# Nanobody substitutions against a Vigna RING-type E3 ubiquitin transferase

Target, a RING-type E3 ubiquitin transferase from Vigna: MFIFDDDEVGDTETHEIRRELSEIKVCIIDKAMTTLPPVKCFREDQMKESQSDCCICLEEFKNGDFIQPFGVCIHEFHSLCINYWVHSGNISCPLCRKKMPILL

Starting nanobody, numbered sequentially rather than by antibody convention: QVQLQESGGGLVQPGGSLRLSCAASGDFLRAFFVGWYRQAPGHQRELVAVKIYGQPPLYTESVKGRFTISRDNARKMVYLQMNSLKPEDTAVYYCNAGVPIEGSPPIRFEEYWGQGTQVTVSS

The two are predicted to dock like this:
């Protein structure tokens, strides 16, 4: 991971570099969030082959819940949970750790 | 803490429109999502619409194309525009907001609710 230190550069230049890094992190997070597959509605009568709960919040999926797969894998999560997971800077699946291919 | 207060409910004829408002105070800007639920007599409270940070709004199937949720952070307001109203839309409508509880998984949200506003769609 590339980290800028502010101890060798003048305050103005160091501040600009930190600002640019923050903008890049926001851009990566925004791109990751738009990479998530479309939301779908959970229906119990279609639970033949997949998860019955969200490992992020540890609650069962209920009829009418909005859910999303992570995309690079088949694992699914409540839409609220996976969006907050990614918003928090996580680009790996909470279950299998496969990473999103994020290209800027 | 978030406090929510709904307004704008009332009696309307089928095919009519209403705009619900939800005034927020406290830590509203920390809410990761805002939403509207409704509860008809004899039924469980059901999700109507939710707006999650960074994503398009989501709607329950029965209201898609007719209802629009929006969030105005500058005014600390949540709105629900309801068009083409039907008798089955009759319910008490509740505004809600969810603030993340910091920490490792499991991820949790502290949810805040208004007192509700009655919408009645009747001939």
């Amino acid at each position: 991971m590339f980290i800028f230190d502010d101890d060798e550069v003048g305050d103005t230049e160091t501040h600009e570099i930190r600002r640019e890094l923050s903008e890049i992190k926001v851009c990566i997070i925004d791109k990751a969030m738009t990479t998530l597959p479309p939301v779908k509605c959970f229906r119990e009568d279609q639970m033949k082959e997949s998860q019955s709960d969200c490992c992020i919040c540890l609650e069962e999926f209920k009829n009418g819940d909005f859910i999303q797969p992570f995309g690079v894998c088949i694992h699914e999560f409540h839409s609220l949970c996976i969006n907050y997971w990614v918003h928090s800077g996580n680009i790996s699946c909470p279950l299998c750790r496969k990473k999103m291919p994020i290209l800027l | 803490q978030v406090q929510l207060q709904e307004s704008g409910g009332g009696l309307v004829q089928p095919g009519g429109s209403l705009r619900l408002s939800c005034a927020a105070s406290g830590d509203f800007l920390r809410a990761f999502f805002v939403g509207w639920y409704r509860q008809a007599p004899g039924h469980q409270r059901e999700l109507v619409a939710v707006k999650i940070y960074g994503q398009p709004p989501l709607y329950t199937e029965s209201v898609k194309g007719r209802f629009t949720i929006s969030r105005d952070n500058a005014r600390k307001m949540v709105y629900l525009q309801m068009n083409s109203l039907k008798p089955e839309d009759t319910a008490v409508y509740y505004c809600n907001a969810g603030v993340p509880i910091e920490g490792s998984p499991p991820i949790r949200f502290e949810e805040y609710w208004g007192q509700g506003t009655q919408v009645t769609v009747s001939s």

All structures and binding outcomes here are computed predictions, not laboratory measurements.

## Step 1: Phe32Tyr, Leu58Gln and Tyr59Asn

True or false: these substitutions strengthen predicted binding.

Result: False; predicted binding gets weaker, and the starting design remains the reference. In CDR1, Phe32 rests against the target's helical Asn83, Tyr84 and His87. Tyrosine keeps those contacts, reaches Leu80, and hydrogen-bonds to His87 and the Asn83 backbone. In CDR2, Gln58 meets the target's Val39 and Phe66 as leucine did, while position 59 still only grazes Phe66. These contacts do not explain the decline.

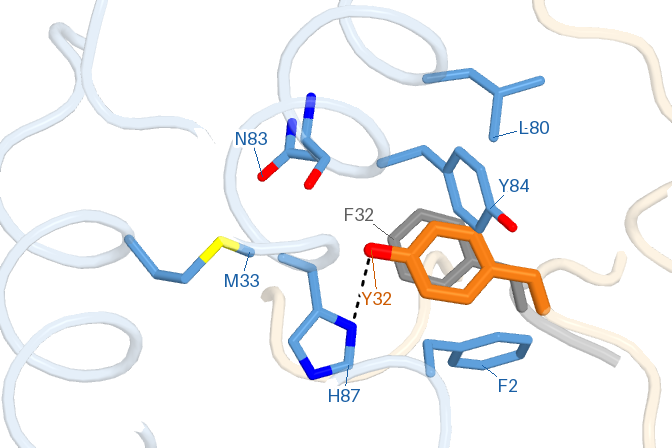
Phe32Tyr, with the old side chain gray, the new one orange, and target residues including Leu80, Asn83, Tyr84 and His87 blue. Only one of the repeated predictions is pictured each time, with dashes for its possible hydrogen bonds; the discussion ignores those that don't recur across predictions.

## Step 2: Gln55Arg and Leu58Asn

Do these substitutions help or hurt predicted binding?

Result: They help, and this variant becomes the reference. In CDR2, Gln55 hydrogen-bonds to the target's Asn83 and the backbone of Met33. Arginine gives up the Asn83 bond, keeps the other, and lies against both residues. The binder's Asn58 retains leucine's contacts with Val39 and Phe66. Arginine's longer chain may bridge Met33 and Asn83 better, though either substitution could be responsible.

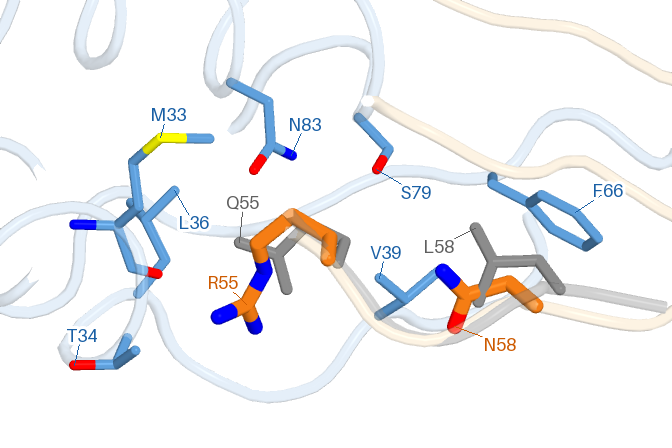
Gln55Arg and Leu58Asn near the target's Met33, Val39, Phe66 and Asn83.

## Step 3: Ile52Thr, Arg55Leu and Pro106Lys

Is their effect on predicted affinity positive, negative or null?

Result: Negative, so the reference stands. Ile52 in CDR2 sits against the target's Ser79, Leu80 and Asn83, whereas the smaller threonine only brushes the last two. Leu55 has no side-chain donor for the Met33 backbone. In CDR3, Lys106 keeps proline's contact with the target's Leu58 but loses Cys57, and the backbone hydrogen bond from the binder's Ile107 to the target's Ile56 disappears. Any of these losses could contribute.

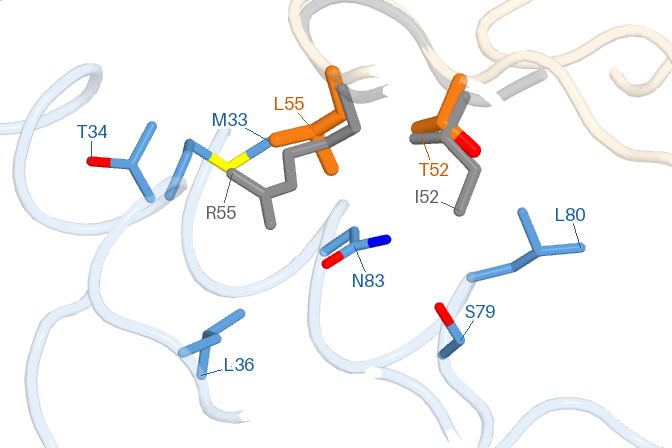
Arg55Leu and Ile52Thr near the target's Met33, Ser79, Leu80 and Asn83.

## Step 4: Phe32His and Arg55Gln

Is this variant predicted to bind more tightly than the reference?

Result: No, far less tightly, and it is dropped. No reliable bound structure emerges, so the new contacts are unknown. Histidine is smaller and more polar than the phenylalanine that covers the target's Asn83, Tyr84 and His87, and glutamine is shorter than the arginine lying along Met33. Weakening both sites together may be too much.

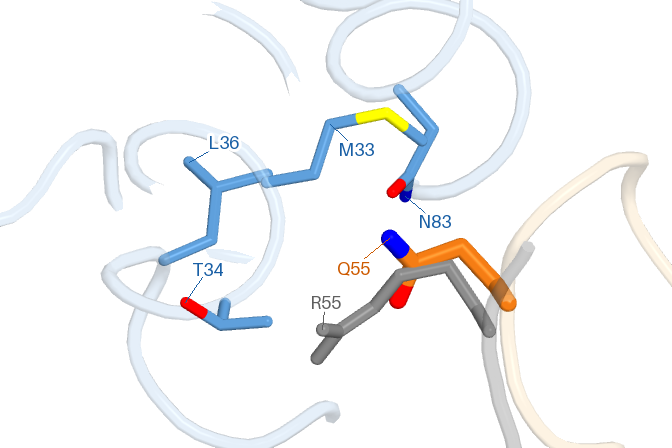
Arg55Gln near the target's Met33, Thr34, Leu36 and Asn83.

## Step 5: Val50Ile, Ile52Thr and Pro100Ile

True or false: this trio improves modelled binding.

Result: False; modelled binding gets much weaker, and the reference is unchanged. In CDR2, Ile50 adds the target's Leu80 to valine's contact with Phe66, but Thr52 again loses most of isoleucine's hold on the helix. In CDR3, Ile100 meets the target's Tyr84 as proline did, while Ile107 loses Trp85. Poorer filling at 52 and a looser CDR3 without its proline are both plausible causes.

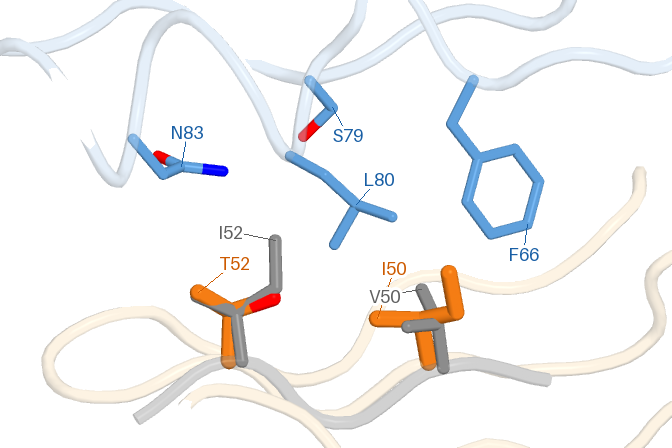
Ile52Thr and Val50Ile near the target's Phe66, Ser79, Leu80 and Asn83.

## Step 6: Phe33Ser, Tyr59Ile and Glu111Gln

Does this combination help or hurt computed binding?

Result: It helps, and all three substitutions pass into the new reference. The binder's Phe33, in CDR1, presses on the target's Leu80, which serine hardly reaches. Ile59 grazes Phe66 as tyrosine did, and Gln111 in CDR3 lightly touches Leu80 where glutamate had no steady contact.

Elsewhere, the binder's Phe32 gains Leu80 and its Arg108 forms a salt bridge with the target's Glu59. Removing a bulky ring may let the neighbors settle, and removing a negative charge may free Arg108, but neither effect is isolated.

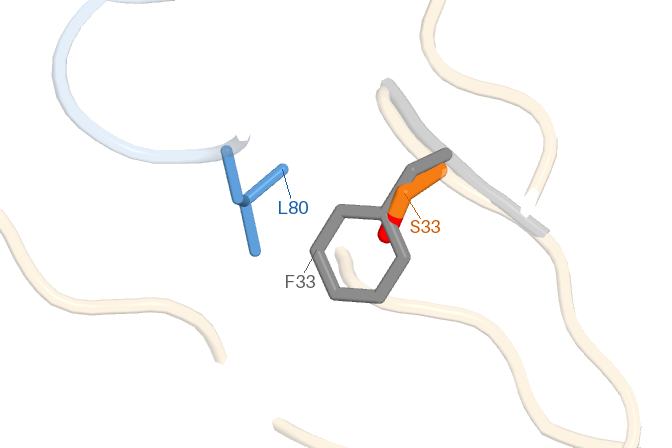
Phe33Ser beside the target's Leu80.

## Step 7: Arg55Gln, Asn58Leu and Ile59Tyr

Is the effect of these reversions on expected affinity positive, negative or null?

Result: Negative, so none is kept. Gln55 regains its hydrogen bond to the target's Asn83 and still bonds to the Met33 backbone, but no longer lies against Met33. Contacts at binder positions 58 and 59 are unchanged. As in step 2, arginine's extra surface may be worth more than glutamine's extra bond.

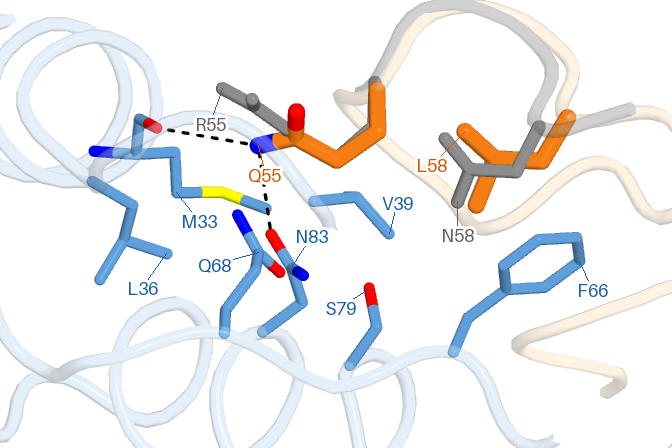
Arg55Gln and Asn58Leu near the target's Met33, Val39, Phe66 and Asn83.

## Step 8: Phe32Leu and Phe109Ser

Is tighter binding than the reference's predicted for this variant?

Result: No, much looser binding, and the reference stays. In the reference, Phe109 in CDR3 covers the target's Leu80, Cys81 and Tyr84, sharing Leu80 and Tyr84 with Phe32. The variant cannot be placed with confidence. Removing both rings probably leaves this largely hydrophobic helix face poorly covered.

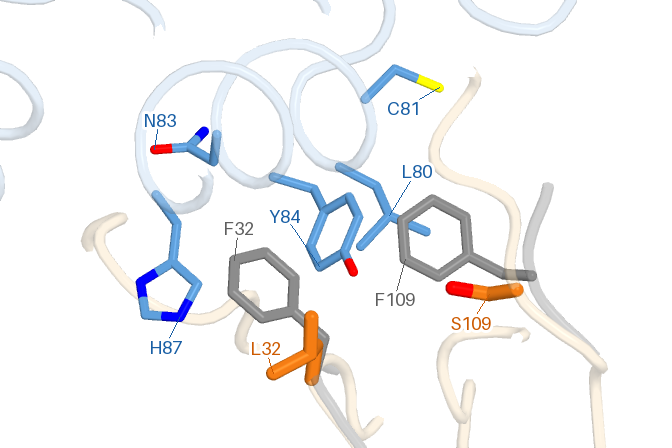
Phe32Leu and Phe109Ser, laid onto the earlier design's pose, near the target's Leu80, Cys81, Tyr84 and His87.

## Step 9: Phe32Trp, Pro100Ser and Phe109Tyr

True or false: these changes strengthen computed binding.

Result: False; computed binding weakens sharply, and they are discarded. All three original residues touch the target's Tyr84, and the variant has no dependable pose. Positions 32 and 109 stay aromatic, so that alone is not enough. The larger side chains may crowd the helix, or serine may relax a loop that proline stiffens.

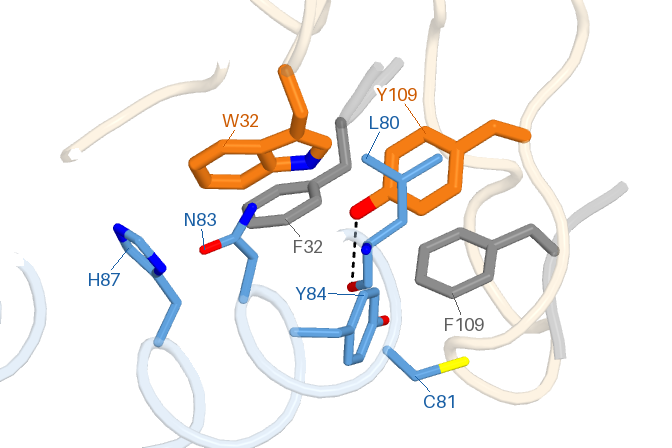
Phe32Trp and Phe109Tyr near the target's Leu80, Cys81, Asn83, Tyr84 and His87.

## Step 10: Ser33Thr and Arg55Gln

Does this pair help or hurt in the prediction?

Result: It hurts, and the reference holds. With its added methyl group, the binder's Thr33 makes firmer contact with the target's Leu80 than serine does. Gln55 again trades packing against Met33 for a hydrogen bond to Asn83. The recurring decline points toward a preference for arginine, although threonine may share the blame.

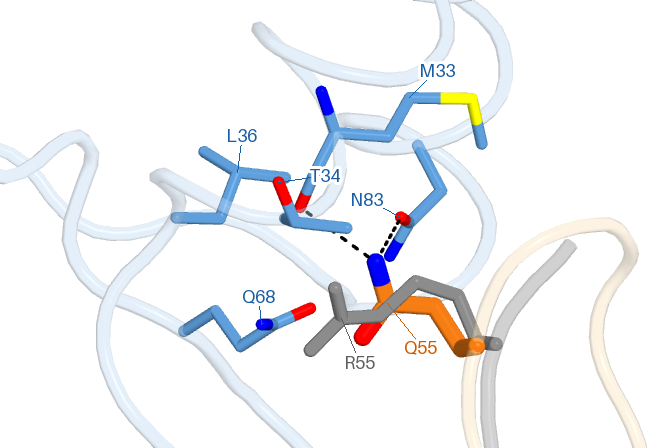
Arg55Gln near the target's Met33, Leu36, Gln68 and Asn83.

## Step 11: Phe32His, Arg55Gln and Gln111Glu

Is their effect on modelled affinity positive, negative or null?

Result: Negative, and the variant is set aside. His32 keeps the target's Leu80 and Tyr84 and hydrogen-bonds to Asn83, but loses His87. Gln55 leaves Met33 to bond with Ser79 and Asn83, and Glu111 loses the faint touch on Leu80. The binder's Ser33 gains packing on Leu80, and its Tyr53 backbone bonds to Asn83. These new interactions apparently do not repay the lost coverage of His87 and Met33.

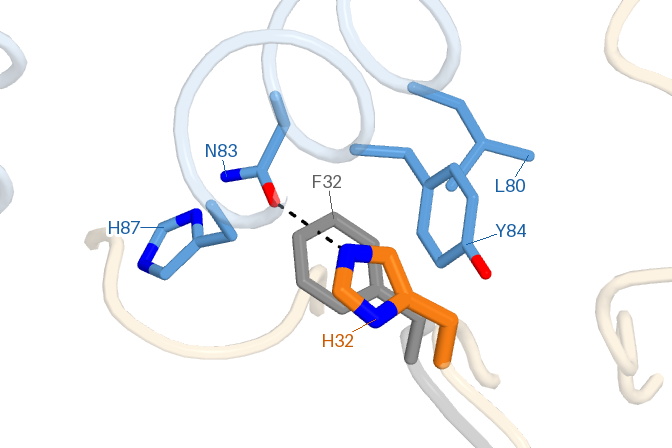
Phe32His near the target's Leu80, Asn83, Tyr84 and His87.

## Step 12: Ser33Thr and Ile107Gln

Is this variant expected to bind more tightly than the reference?

Result: No, far less tightly, so it is not carried forward. Ile107 in CDR3 nestles against the target's Ile56 and Tyr84. Glutamine keeps Tyr84 and the backbone bond to Ile56, but loses the packing on Ile56, and the binder's Arg108 loses its bond to the Cys57 backbone. Thr33 again meets Leu80, and Arg55 gains a bond to Asn83. Since Thr33 also appears in the milder decline of step 10, a polar amide in a greasy spot is the likelier culprit.

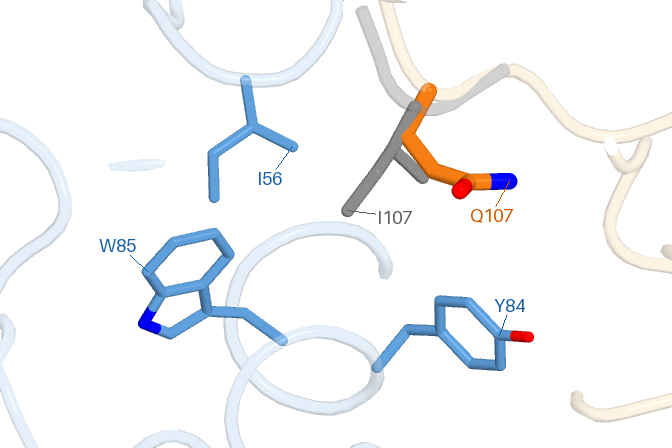
Ile107Gln near the target's Ile56, Tyr84 and Trp85.

## Step 13: Phe32Tyr, Asn58Leu and Arg108Lys

True or false: this set strengthens predicted binding.

Result: False; predicted binding is essentially unchanged, and the reference stays. Tyr32 keeps phenylalanine's contacts and adds hydrogen bonds to the target's His87 and Asn83 backbone. The binder's Leu58 meets Val39 and Phe66 as asparagine does. Lys108, also positively charged, preserves both the Cys57 backbone bond and the Glu59 salt bridge. All three seem tolerated, unless their effects cancel. The new bonds may merely replace bonds to water.

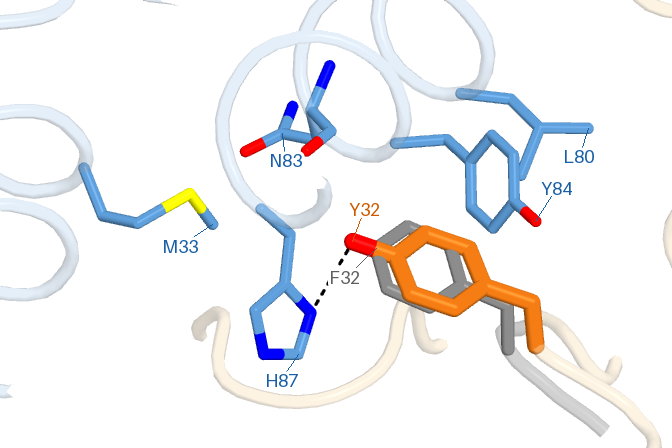
Phe32Tyr near the target's Met33, Leu80, Asn83, Tyr84 and His87.

## Step 14: Ile52Phe and Asn58Leu

Do these two changes help or hurt modelled binding?

Result: They hurt greatly and are dropped. The nanobody shifts on the target. Phe52 keeps Leu80 and Asn83 but loses Ser79, and the binder's Leu58 only skims Val39 and Gln68. Val50 loses the target's Phe66, and Arg55 loses its Met33 bond and Asn83 contact, despite new framework contacts with Val39 and Phe66. Because Asn58Leu appears tolerated in step 13, the ring at 52 is probably too bulky.

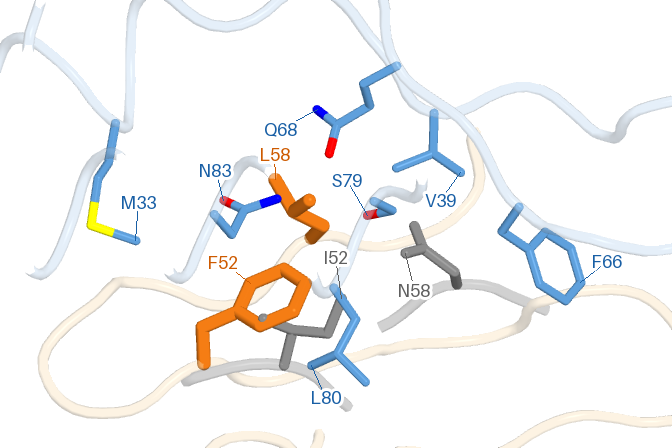
Ile52Phe and Asn58Leu near the target's Val39, Phe66, Gln68, Ser79, Leu80 and Asn83.

## Step 15: Asn58Ser, Pro106Lys and Phe109Pro

Is their effect on computed affinity positive, negative or null?

Result: Negative, leaving the reference in place. The binder's shorter Ser58 keeps Phe66 but loses Val39. Lys106 leaves the target's Cys57 and Leu58 and only brushes Tyr84, while Pro109 keeps Leu80 and Tyr84 but misses Cys81. The binder's Ile107 loses both its backbone bond to Ile56 and its contact with Tyr84. Removing one proline and adding another probably reshapes CDR3.

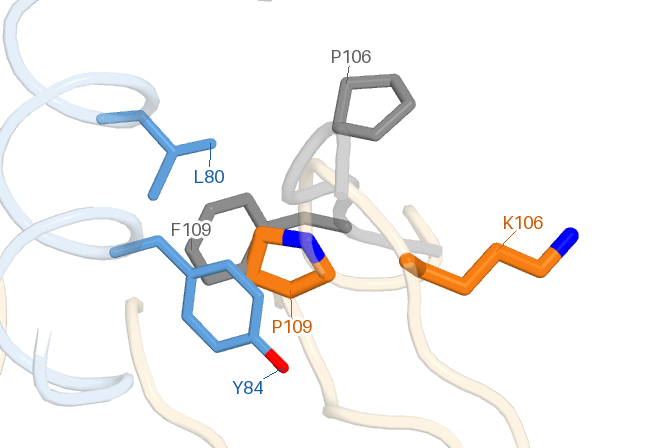
Phe109Pro and Pro106Lys near the target's Leu80 and Tyr84, with the old binder laid onto the new pose.

## Step 16: Phe32Leu and Gly54Leu

Does this variant bind more tightly than the reference in the prediction?

Result: No, much less tightly, and it is discarded. Leu32 keeps the target's Tyr84 and His87 but loses Leu80 and Asn83. In CDR2, Leu54 reaches Asp30 and Met33 where glycine made no steady contact. The binder's Arg55 trades its Met33 packing for backbone bonds to Leu36 and Pro37, and Arg108 loses its salt bridge. Leucine may cover the helix too thinly at 32, displace its neighbor at 54, or both.

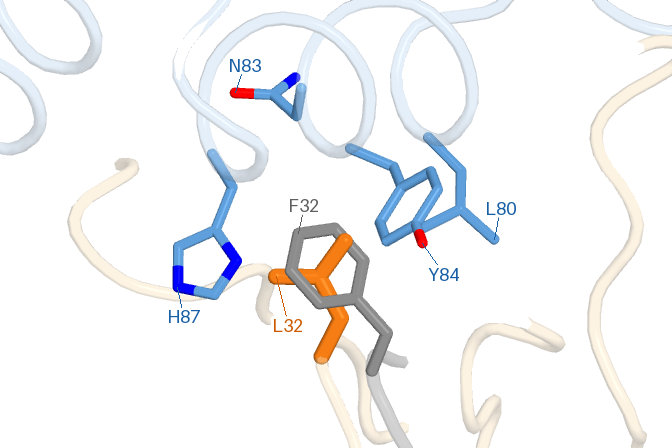
Phe32Leu near the target's Leu80, Asn83, Tyr84 and His87.

## Step 17: Asn58Ser, Pro100Met and Ile107Met

True or false: these substitutions tighten expected binding.

Result: False; expected binding is far weaker, and the reference remains. No trustworthy complex is predicted. In the reference, Pro100 and Ile107 both meet the target's Tyr84, and Ile107 also holds Ile56. Methionine is hydrophobic but flexible, and may lack the compact shape these sites favor. The contribution of the binder's Ser58, in place of a residue touching Val39 and Phe66, is unknown.

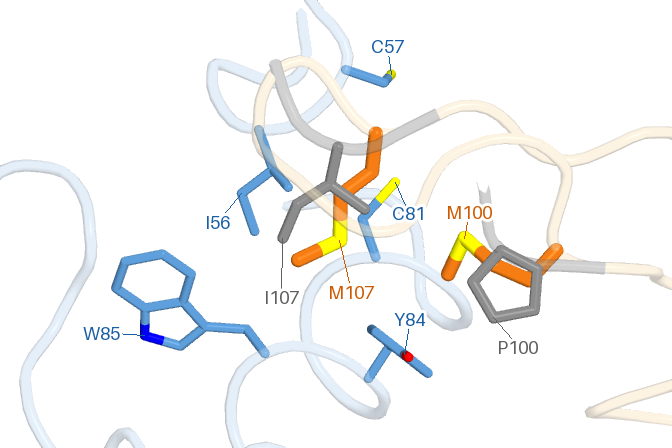
Ile107Met and Pro100Met near the target's Ile56, Cys57, Cys81, Tyr84 and Trp85.

## Step 18: Pro100Val and Pro106Leu

Do these replacements help or hurt predicted binding?

Result: They hurt, and both prolines stay. Val100 still touches the target's Tyr84, and Leu106 keeps the target's Leu58 but loses Cys57. The backbone bond from the binder's Ile107 to Ile56 vanishes, as it does with lysine at 106. Its loss with both a charged and a hydrophobic replacement suggests that Pro106 matters for backbone shape.

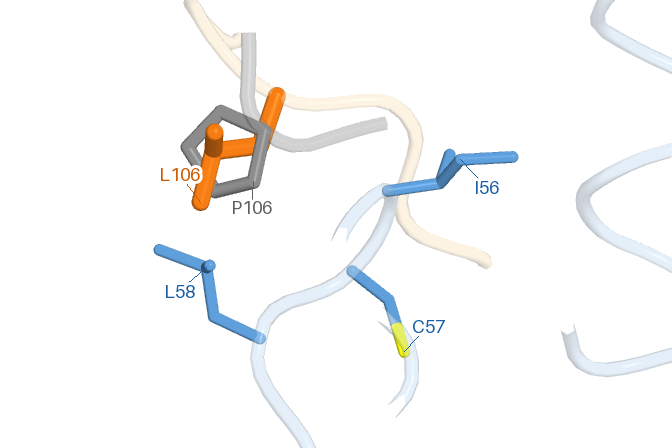
Pro106Leu near the target's Ile56, Cys57 and Leu58.

## Step 19: Phe32Val and Arg108Ser

Is their effect on predicted affinity positive, negative or null?

Result: Strongly negative, so neither is kept. The variant's placement is too uncertain to give contacts. Valine is probably too small to span the target's helix from Leu80 to His87, and serine lacks the charge and reach with which Arg108 engages Glu59 and the Cys57 backbone.

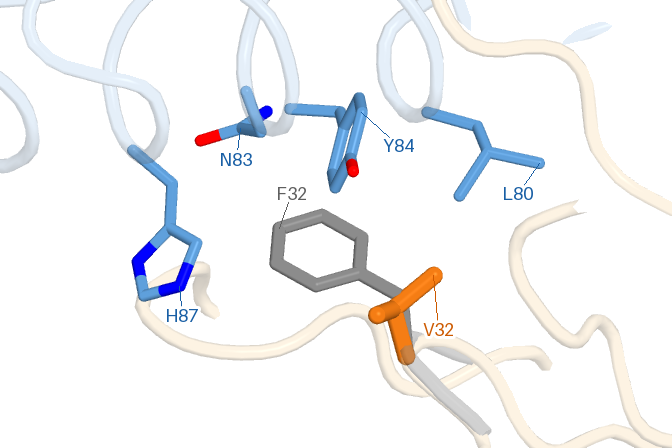
Phe32Val, laid onto the earlier design's pose, near the target's Leu80, Asn83, Tyr84 and His87.

## The best design and what the target favors

The best design is the reference from step 6, carrying Phe33Ser, Gln55Arg, Leu58Asn, Tyr59Ile and Glu111Gln. Its predicted binding is far better than the starting design's, with moderate confidence in the modelled interface.

Final nanobody: QVQLQESGGGLVQPGGSLRLSCAASGDFLRAFSVGWYRQAPGHQRELVAVKIYGRPPNITESVKGRFTISRDNARKMVYLQMNSLKPEDTAVYYCNAGVPIEGSPPIRFEQYWGQGTQVTVSS

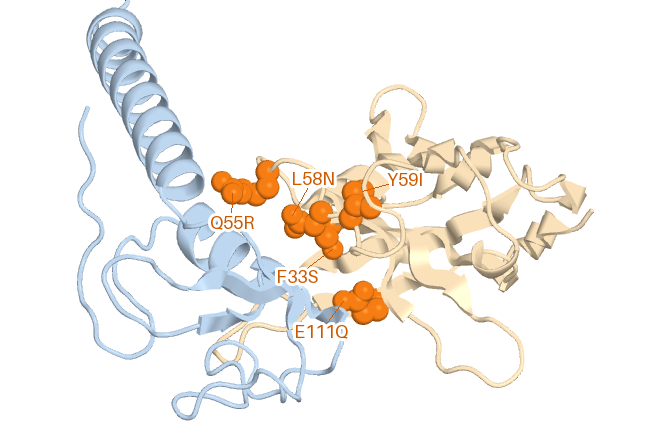
The whole final complex, with the target pale blue, the binder pale orange, and side chains that differ from the start as orange spheres.

Every step combines substitutions, so preferences at single positions are inferences. Against the target's helix around Leu80, Asn83, Tyr84 and His87, the predictions favor close-fitting hydrophobic side chains: phenylalanine at binder positions 32 and 109, isoleucine at 52 and proline at 100. Tyrosine appears acceptable at 32, and the best design has a small serine beside it at 33.

Along the target's loop from Ile56 to Glu59, they favor Pro106 for shape, a branched hydrophobic Ile107, and a long positive side chain at 108. Arginine is preferred at binder position 55, where it lies against the target's Met33 and bonds to its backbone. The patch at the target's Val39 and Phe66, met by the binder's Leu47, Val50 and Asn58, seems to accept either asparagine or leucine at 58.

The predictions argue against shrinking or greatly enlarging the side chain at 32, putting threonine or phenylalanine at 52, making 107 polar, or replacing Pro100 or Pro106. Extra hydrogen bonds alone bring no dependable gain, especially when they cost packing.